# A minibinder for a calcineurin-like phosphoesterase domain

The target was a calcineurin-like phosphoesterase domain-containing protein from the fungal family Pleosporaceae; the sequence used may represent a single domain.

Target sequence: MPLFTPQFQIVSDLHLETPLTTPQYTSFRLNFQANNLILLGDIGLVVNCRLFDFLRRTLEQNRGCRVFYILGNHEPYQTTYEQAHGLLRDFEQDAKEAFGGRFKFLCRDRYVVDKNITILCDGLGLAKTYSGASWFLDSYTM

Starting minibinder, 65 residues: MPRLRLVSSRTKPVPYTSYRNGEERELEGPLTRERYRDEDGRTWVKLSLYRPDDDREPSQILFRV

Predicted starting complex, target first:
């Protein structure tokens, strides 16, 4: 049990598709220091397979951690919401074998993290921003 | 969605890392913690981080404790 490791790290609005001339999917490095990562939307575009390479890399480099993905406004860009939803569900399914089910896509649903914490995603619009952010939750903040 | 009644709200500055324009910066912004009670007496917490470098919408998460 990591006494000093935060339980959650919240990351949103990375927009790895920018700048369009040199997207960041491959070069971006997240300093992930929690047991659970919540990607709170607008991480990248589902039409770019490198979004999923970023997710795989995150899961591979952090073997003890769970990653939750909540859809933002930009993920479906250049496609449809249904297609974006489907691609993230497909990745979740693939992750059951490849990553022990450590990836969860949350859409209009709730997920029980443990007996004291349930994450709820009601599908209301997440903030649309141009700035990526990372912040931490600990048991005191909760 | 459970029916939730707001019980309390508190705001304090917290640190966050900004990745705006590929630049990593350590910033501080107000985090609002709202506590709600559902019909079964359980407590829910909504966290909203308002980012000075992006004032459109907060980053929000809702969870039950």
């Amino acid at each position: 049990m990591p006494l000093f490791t935060p339980q959650f790290q919240i990351v949103s609005d990375l927009h790895l598709e920018t700048p369009l001339t040199t997207p960041q999917y491959t070069s971006f490095r997240l300093n992930f220091q929690a047991n659970n990562l919540i990607l709170l939307g607008d991480i990248g575009l589902v039409v770019n397979c490198r979004l999923f390479d970023f997710l795989r890399r995150t899961l591979e480099q952090n073997r003890g951690c769970r990653v939750f993905y909540i859809l933002g406004n930009h993920e479906p860009y250049q496609t449809t919401y249904e297609q974006a939803h489907g691609l993230l569900r497909d990745f979740e399914q693939d992750a059951k074998e490849a990553f022990g089910g450590r990836f969860k896509f949350l859409c209009r649903d709730r997920y029980v993290v443990d007996k004291n914490i349930t994450i709820l995603c009601d599908g209301l619009g997440l903030a649309k921003t141009y700035s990526g952010a990372s912040w931490f939750l600990d048991s005191y903040t909760m | 969605m459970p029916r939730l009644r707001l019980v309390s709200s508190r705001t304090k500055p917290v640190p966050y890392t900004s990745y705006r324009n590929g630049e990593e910066r350590e910033l501080e912004g107000p985090l609002t913690r709202e506590r709600y009670r559902d019909e079964d007496g359980r407590t829910w917490v909504k966290l909203s981080l308002y980012r000075p470098d992006d004032d459109r919408e907060p980053s929000q998460i809702l969870f039950r404790v």

The site combined target strands, including those carrying I10, L120 and W135, with loops around D13 and S131. The binder faced it with four strands and a long loop preceding the fourth. Nothing was tested in the laboratory: all structures and effects on binding were computed.

## The paired strands

The first candidate combined Y16V/D53E. Binder Y16, in the first strand, rested against target A133, and D53, in the long loop, grazed target S131. Predicted binding was essentially unchanged, and the starting design remained the running best. Valine kept the A133 contact, and glutamate hydrogen-bonded to S131. Binder R51 and D54 lost their bonds to the S131 backbone, which may have offset that gain.

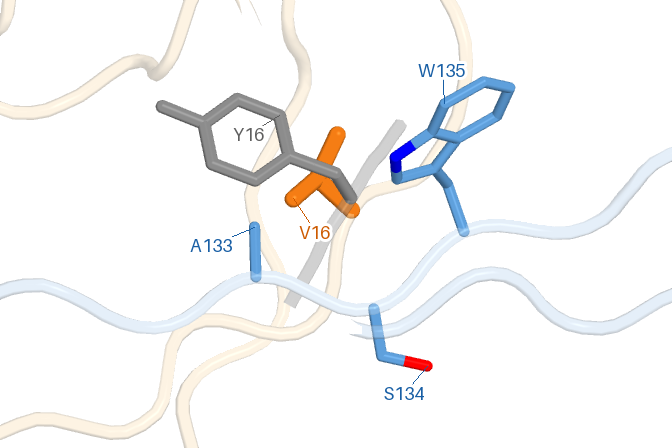
Y16V near target A133, S134 and W135, with the old side chain gray, the new one orange and target residues blue. Each close-up shows one of several predicted models, with close polar atoms joined by dashes; the discussion ignores those that don't recur across predictions.

L62E changed a fourth-strand leucine that only brushed target L120. It outperformed the starting design in silico and became the running best. E62 formed a backbone hydrogen bond with L120, despite bringing its negative charge near target D122. The benefit probably came from better strand pairing, though the contacts did not show why glutamate encouraged it.

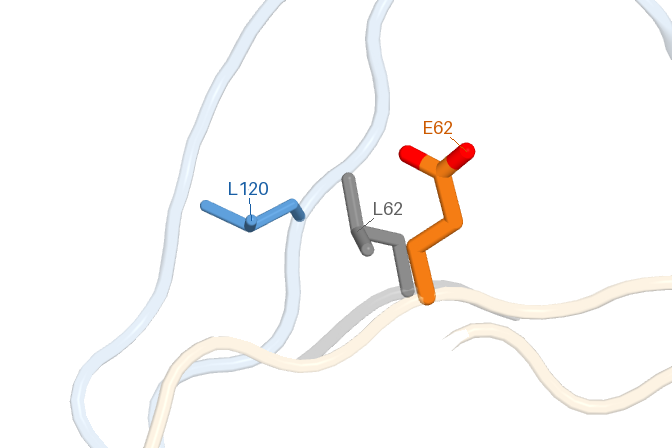
L62E beside target L120.

In E57D/F63R, the binder's loop residue E57 had lightly touched target K128 and T129, while F63 nestled among target F8, I117, I119, L137 and M142. Predicted binding was far weaker, and the complex could not be modelled reliably. Putting a charge into that hydrophobic pocket was the likelier cause, although the changes were not separated.

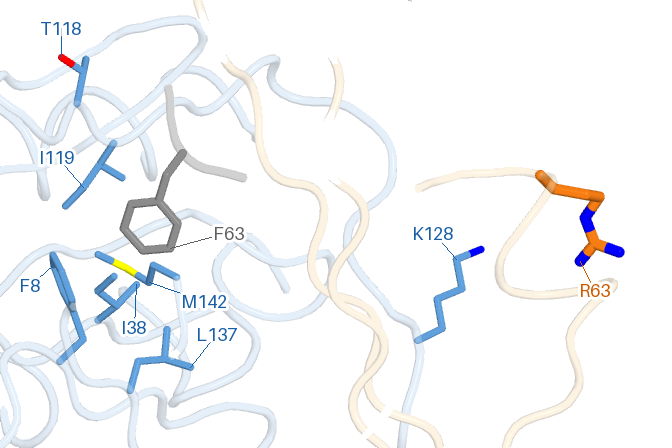
F63R laid onto the earlier pose, near target F8, I38, I119, L137 and M142.

## The long loop and its neighbours

R51Y/Q60W introduced aromatic rings into the loop. Binder R51 had formed a salt bridge with target D13 and hydrogen bonds with T129 and the S131 backbone; Q60 skimmed target L40. The candidate underperformed in silico. Y51 kept only a contact with target A133, W60 added nothing, and binder D54 lost its bonds to the target backbone. Disruption of this polar network plausibly explained the decline.

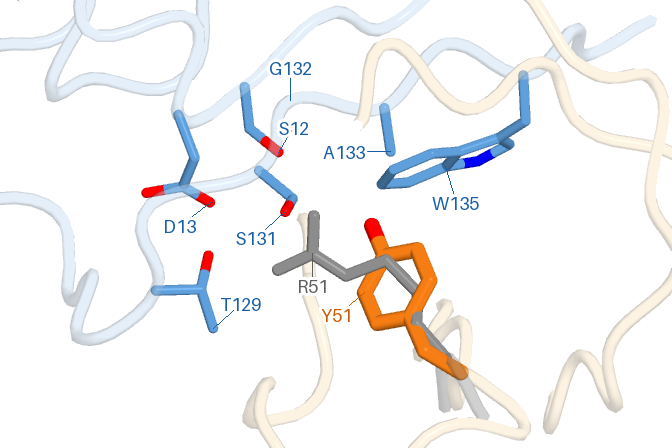
R51Y near target D13, T129, S131 and A133.

Next came T17H/S59L. Binder T17 had paired backbone to backbone with target S134, and S59 hydrogen-bonded to target S12. Predicted binding fell sharply, leaving no dependable placement for the binder. Leucine could not replace the serine's hydrogen bond, and losing the strand-favoring threonine may have loosened the pairing. Either could have been responsible.

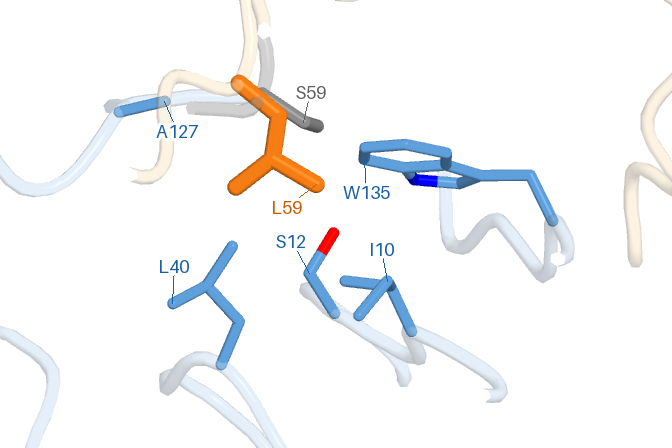
S59L laid onto the earlier pose, near target I10, S12, L40 and W135.

Y16I/Q60Y revisited the binder tyrosine against target A133 and the glutamine at the fringe of target L40. Predicted binding was weaker. Y60 reached target L126 and A127 and bonded to the G125 backbone, but I16 made only glancing contacts, and binder R51 shifted away from target D13 and T129. The added contacts apparently did not compensate for the rearrangement.

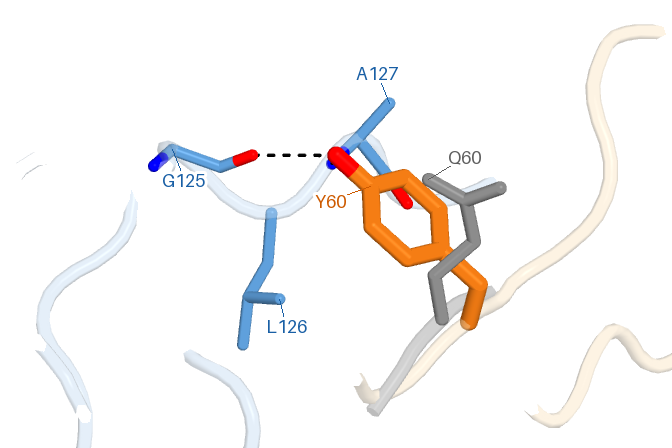
Q60Y beside target G125, L126 and A127.

R33L/D54S altered binder R33, a second-strand residue bonded to the target's T141 backbone, and D54, which hydrogen-bonded to target Y130 and S131. This candidate underperformed badly in silico, with its docking left uncertain. Leucine offered no side-chain donor, and serine may have been too short to replace aspartate.

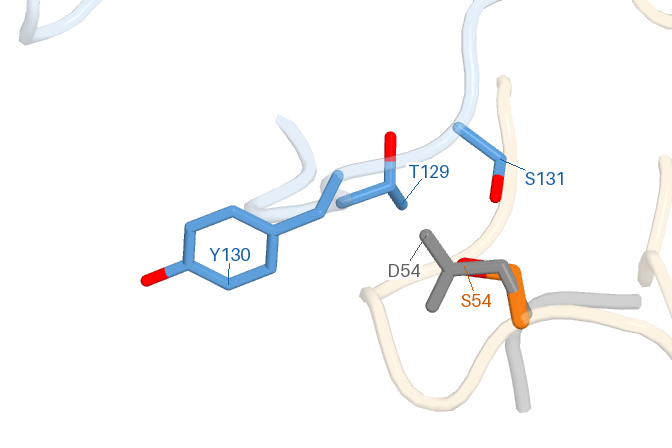
D54S laid onto the earlier pose, near target T129, Y130 and S131.

## The entry to the fourth strand

Q60T/I61V shortened binder Q60, still marginal against target L40, and I61, which leaned on target I38. Predicted binding was stronger, and both changes entered the running best. T60 remained peripheral, while V61 met target I10. Binder F63 gained contact with target I38, and R64 with target L120. The smaller, β-branched pair may have let the strand settle more closely.

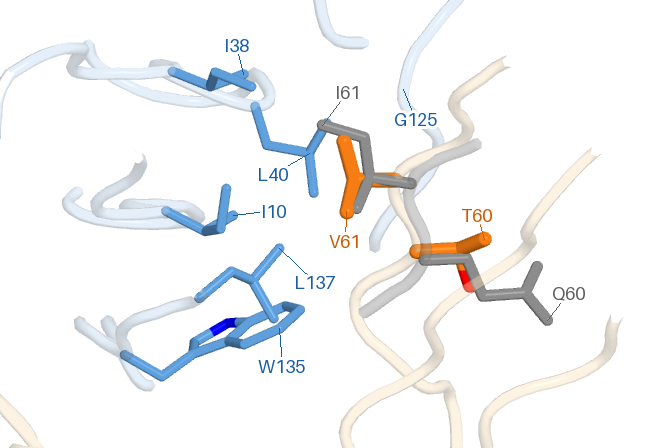
Q60T/I61V near target I10, I38, L40 and W135.

R51T/V61S replaced the binder arginine linked to target D13 and S131, along with the valine against target I10. The result was much weaker predicted binding and no trustworthy complex. Threonine probably lacked the reach needed at 51, while serine put a hydroxyl against a hydrophobic surface.

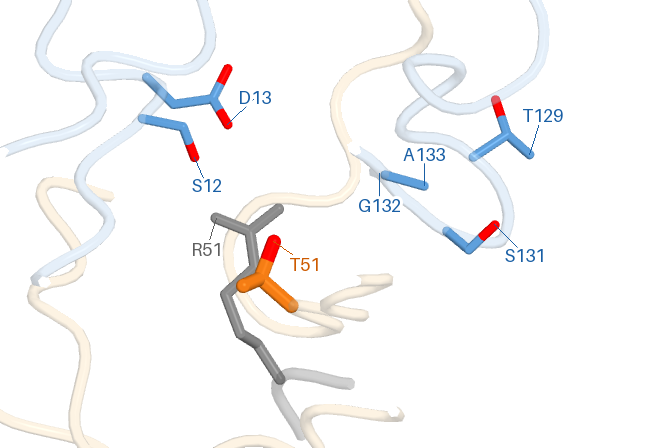
R51T near target D13, T129 and S131.

## The outer contacts and aromatic side chains

R33Q/D54E kept polar side chains where binder R33 had bonded to the target's T141 backbone and D54 to the Y130 and S131 backbone. It underperformed by a wide margin in silico, and its binding arrangement was unresolved. Since glutamate retained the charge, precise length may have mattered at 54. However, both candidates that changed D54 also removed R33, whose loss could equally explain them.

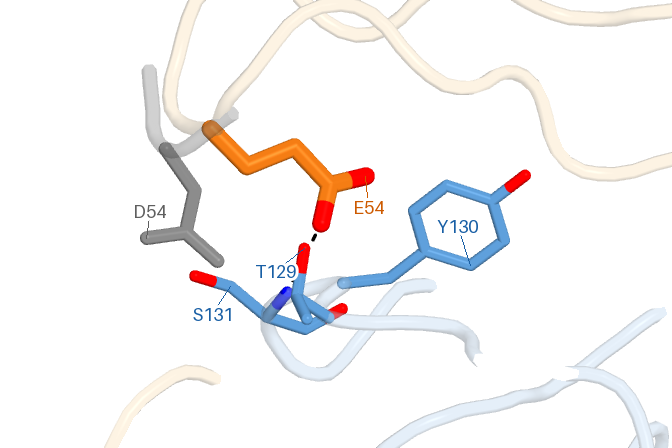
D54E near target T129, Y130 and S131.

In Y19H/R64K, binder Y19 had lain against target L14, F28 and G132 through S134, with a backbone bond to G132. Binder R64 paired with the target's T118 backbone and touched L120, close to positively charged R110. Predicted binding weakened. Both backbone bonds survived, but H19 lost S134 and K64 lost L120, suggesting that the smaller side chains covered the surface less well.

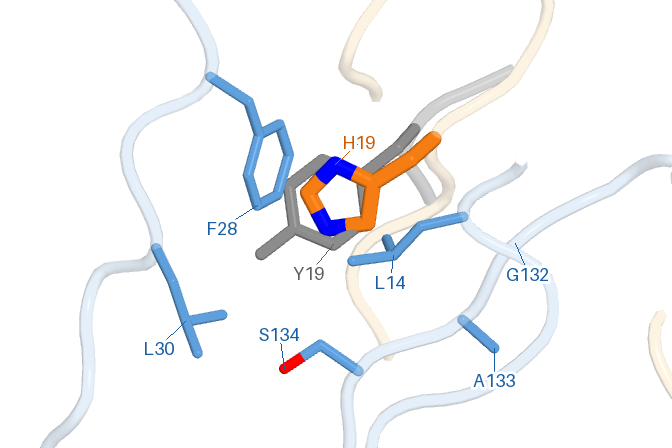
Y19H near target L14, F28, G132 and S134.

Y19T/R64Y changed the same binder residues, the tyrosine against target L14 and F28 and the arginine beside target L120 and R110. This time predicted binding was far weaker, and no convincing complex emerged. The pattern fitted a need for a large ring at 19, partly met by histidine, although tyrosine at 64 could also have interfered.

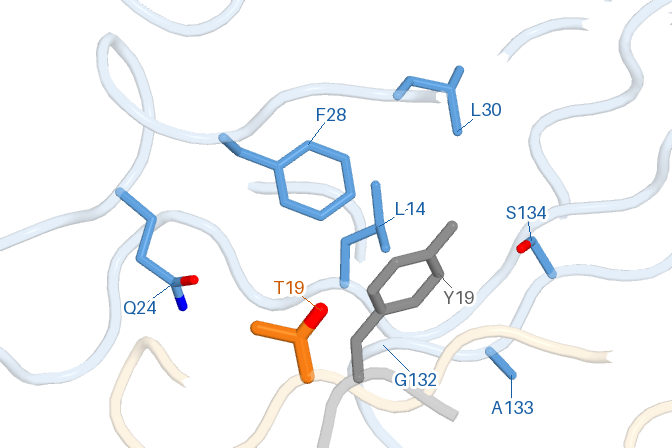
Y19T near target L14, F28, G132 and S134.

R20D/F63I changed binder R20, which rested on target S131, and F63, in the pocket between target F8 and M142. The candidate strongly underperformed in silico. D20 scarcely reached S131, and I63 kept F8 and M142 but lost target I38, I117, I119 and L137. Hydrophobicity alone seemed insufficient to fill the pocket, though the charge reversal at 20 may have contributed.

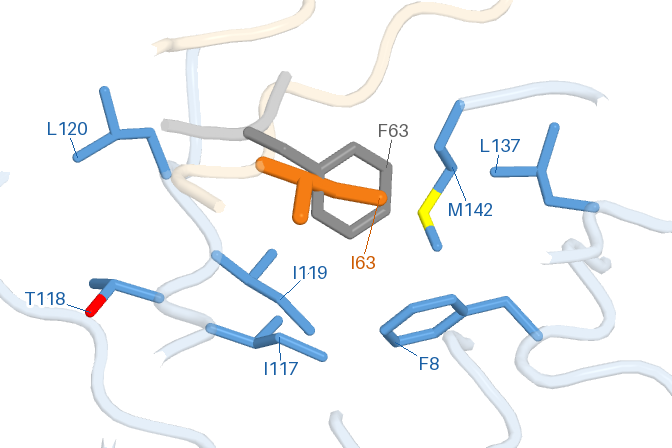
F63I among target F8, I117, I119, L137 and M142.

L47Y/V61I enlarged the binder's third-strand L47, which touched target L137, and V61, against target I10. Predicted binding stayed about level, and neither change was kept. Y47 added target W135 and backbone bonds to T141 and M142, while I61 added target I38. Binder R64 lost target L120, but the contacts did not clearly explain why so much added contact brought no benefit.

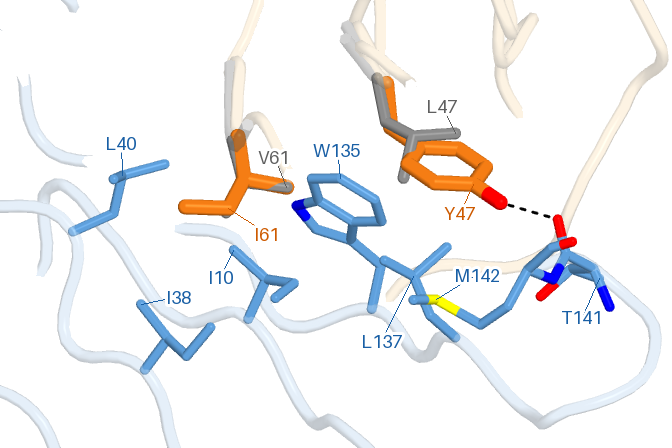
L47Y/V61I near target I10, I38, W135, L137, T141 and M142.

## The loop facing target D13

T32V/S59K paired a change at binder T32, which had no consistent target contact, with one at S59, bonded to target S12. Predicted binding strengthened, making this the running best. V32 stayed off the interface, whereas K59 formed salt bridges with target D13 and D42 and lay along L40 and G41. Binder V61 also gained target I38 and L40. Lysine reaching the acidic pair was the likeliest explanation, though valine might have stabilized the binder's own strand.

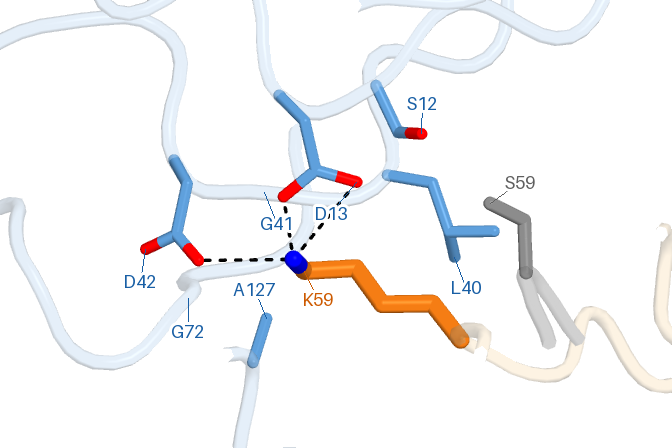
S59K near target S12, D13, L40, G41 and D42.

W44R/R51K replaced the binder's third-strand tryptophan against target L120 and the arginine engaging target D13, S131 and A133. It outperformed the running best in silico, and both changes were kept. R44 retained L120 despite sitting near target R110. K51 gave up the salt bridge, kept the S131 backbone bond and bonded to target T129. With binder K59 already engaging D13, position 51 may have been more useful on the target loop, but neither change was isolated.

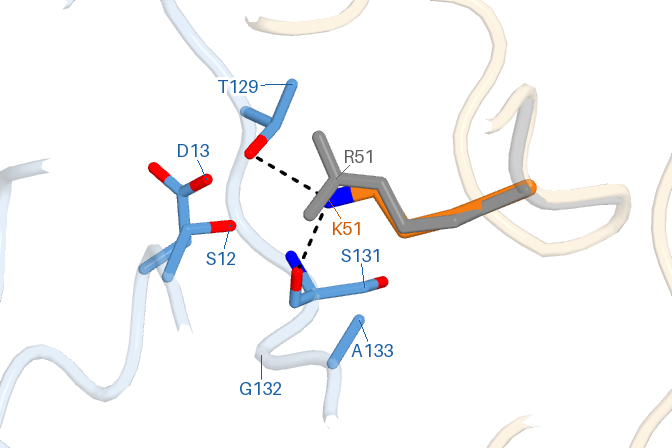
R51K near target D13, T129, S131 and A133.

## What the target favored

The best design overall carried T32V/W44R/R51K/S59K/Q60T/I61V/L62E. Its predicted binding was far stronger than that of the starting design, and its interface was modelled with confidence.

Final sequence: MPRLRLVSSRTKPVPYTSYRNGEERELEGPLVRERYRDEDGRTRVKLSLYKPDDDREPKTVEFRV

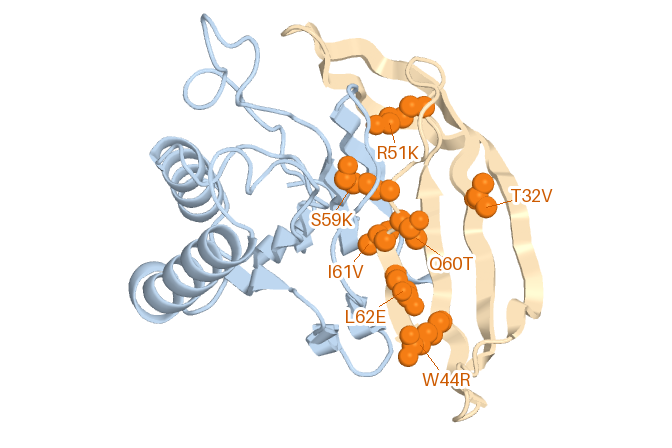
The final complex, with the target pale blue, the binder pale orange and side chains differing from the start as orange spheres.

The predictions favored a binder paired to the target backbone on both sides of the site: binder T17 and Y19 with target S134 and G132, and binder E62 and R64 with target L120 and T118. They favored large aromatics at binder 19, against target L14 and F28, and at 63, in the pocket around target F8 and I119. Between these, binder 61 suited valine or isoleucine against target I10 and I38, preceded by a compact threonine.

On the polar side, the predictions favored lysine at binder 59 for target D13 and D42, and a long, positively charged donor at 51 for the target's T129 to S131 loop. Binder D54 and R33 appeared worth keeping, although their roles were never separated.

Most of these preferences came from paired changes and remained inferences. The changes to avoid, as modelled, were shrinking the aromatics, placing polar groups at binder 61 or 63, putting leucine at 59, and adding bulky rings at 51 or 60. Like charges near target R110 and D122 were tolerated, and extra contacts alone did not ensure stronger predicted binding.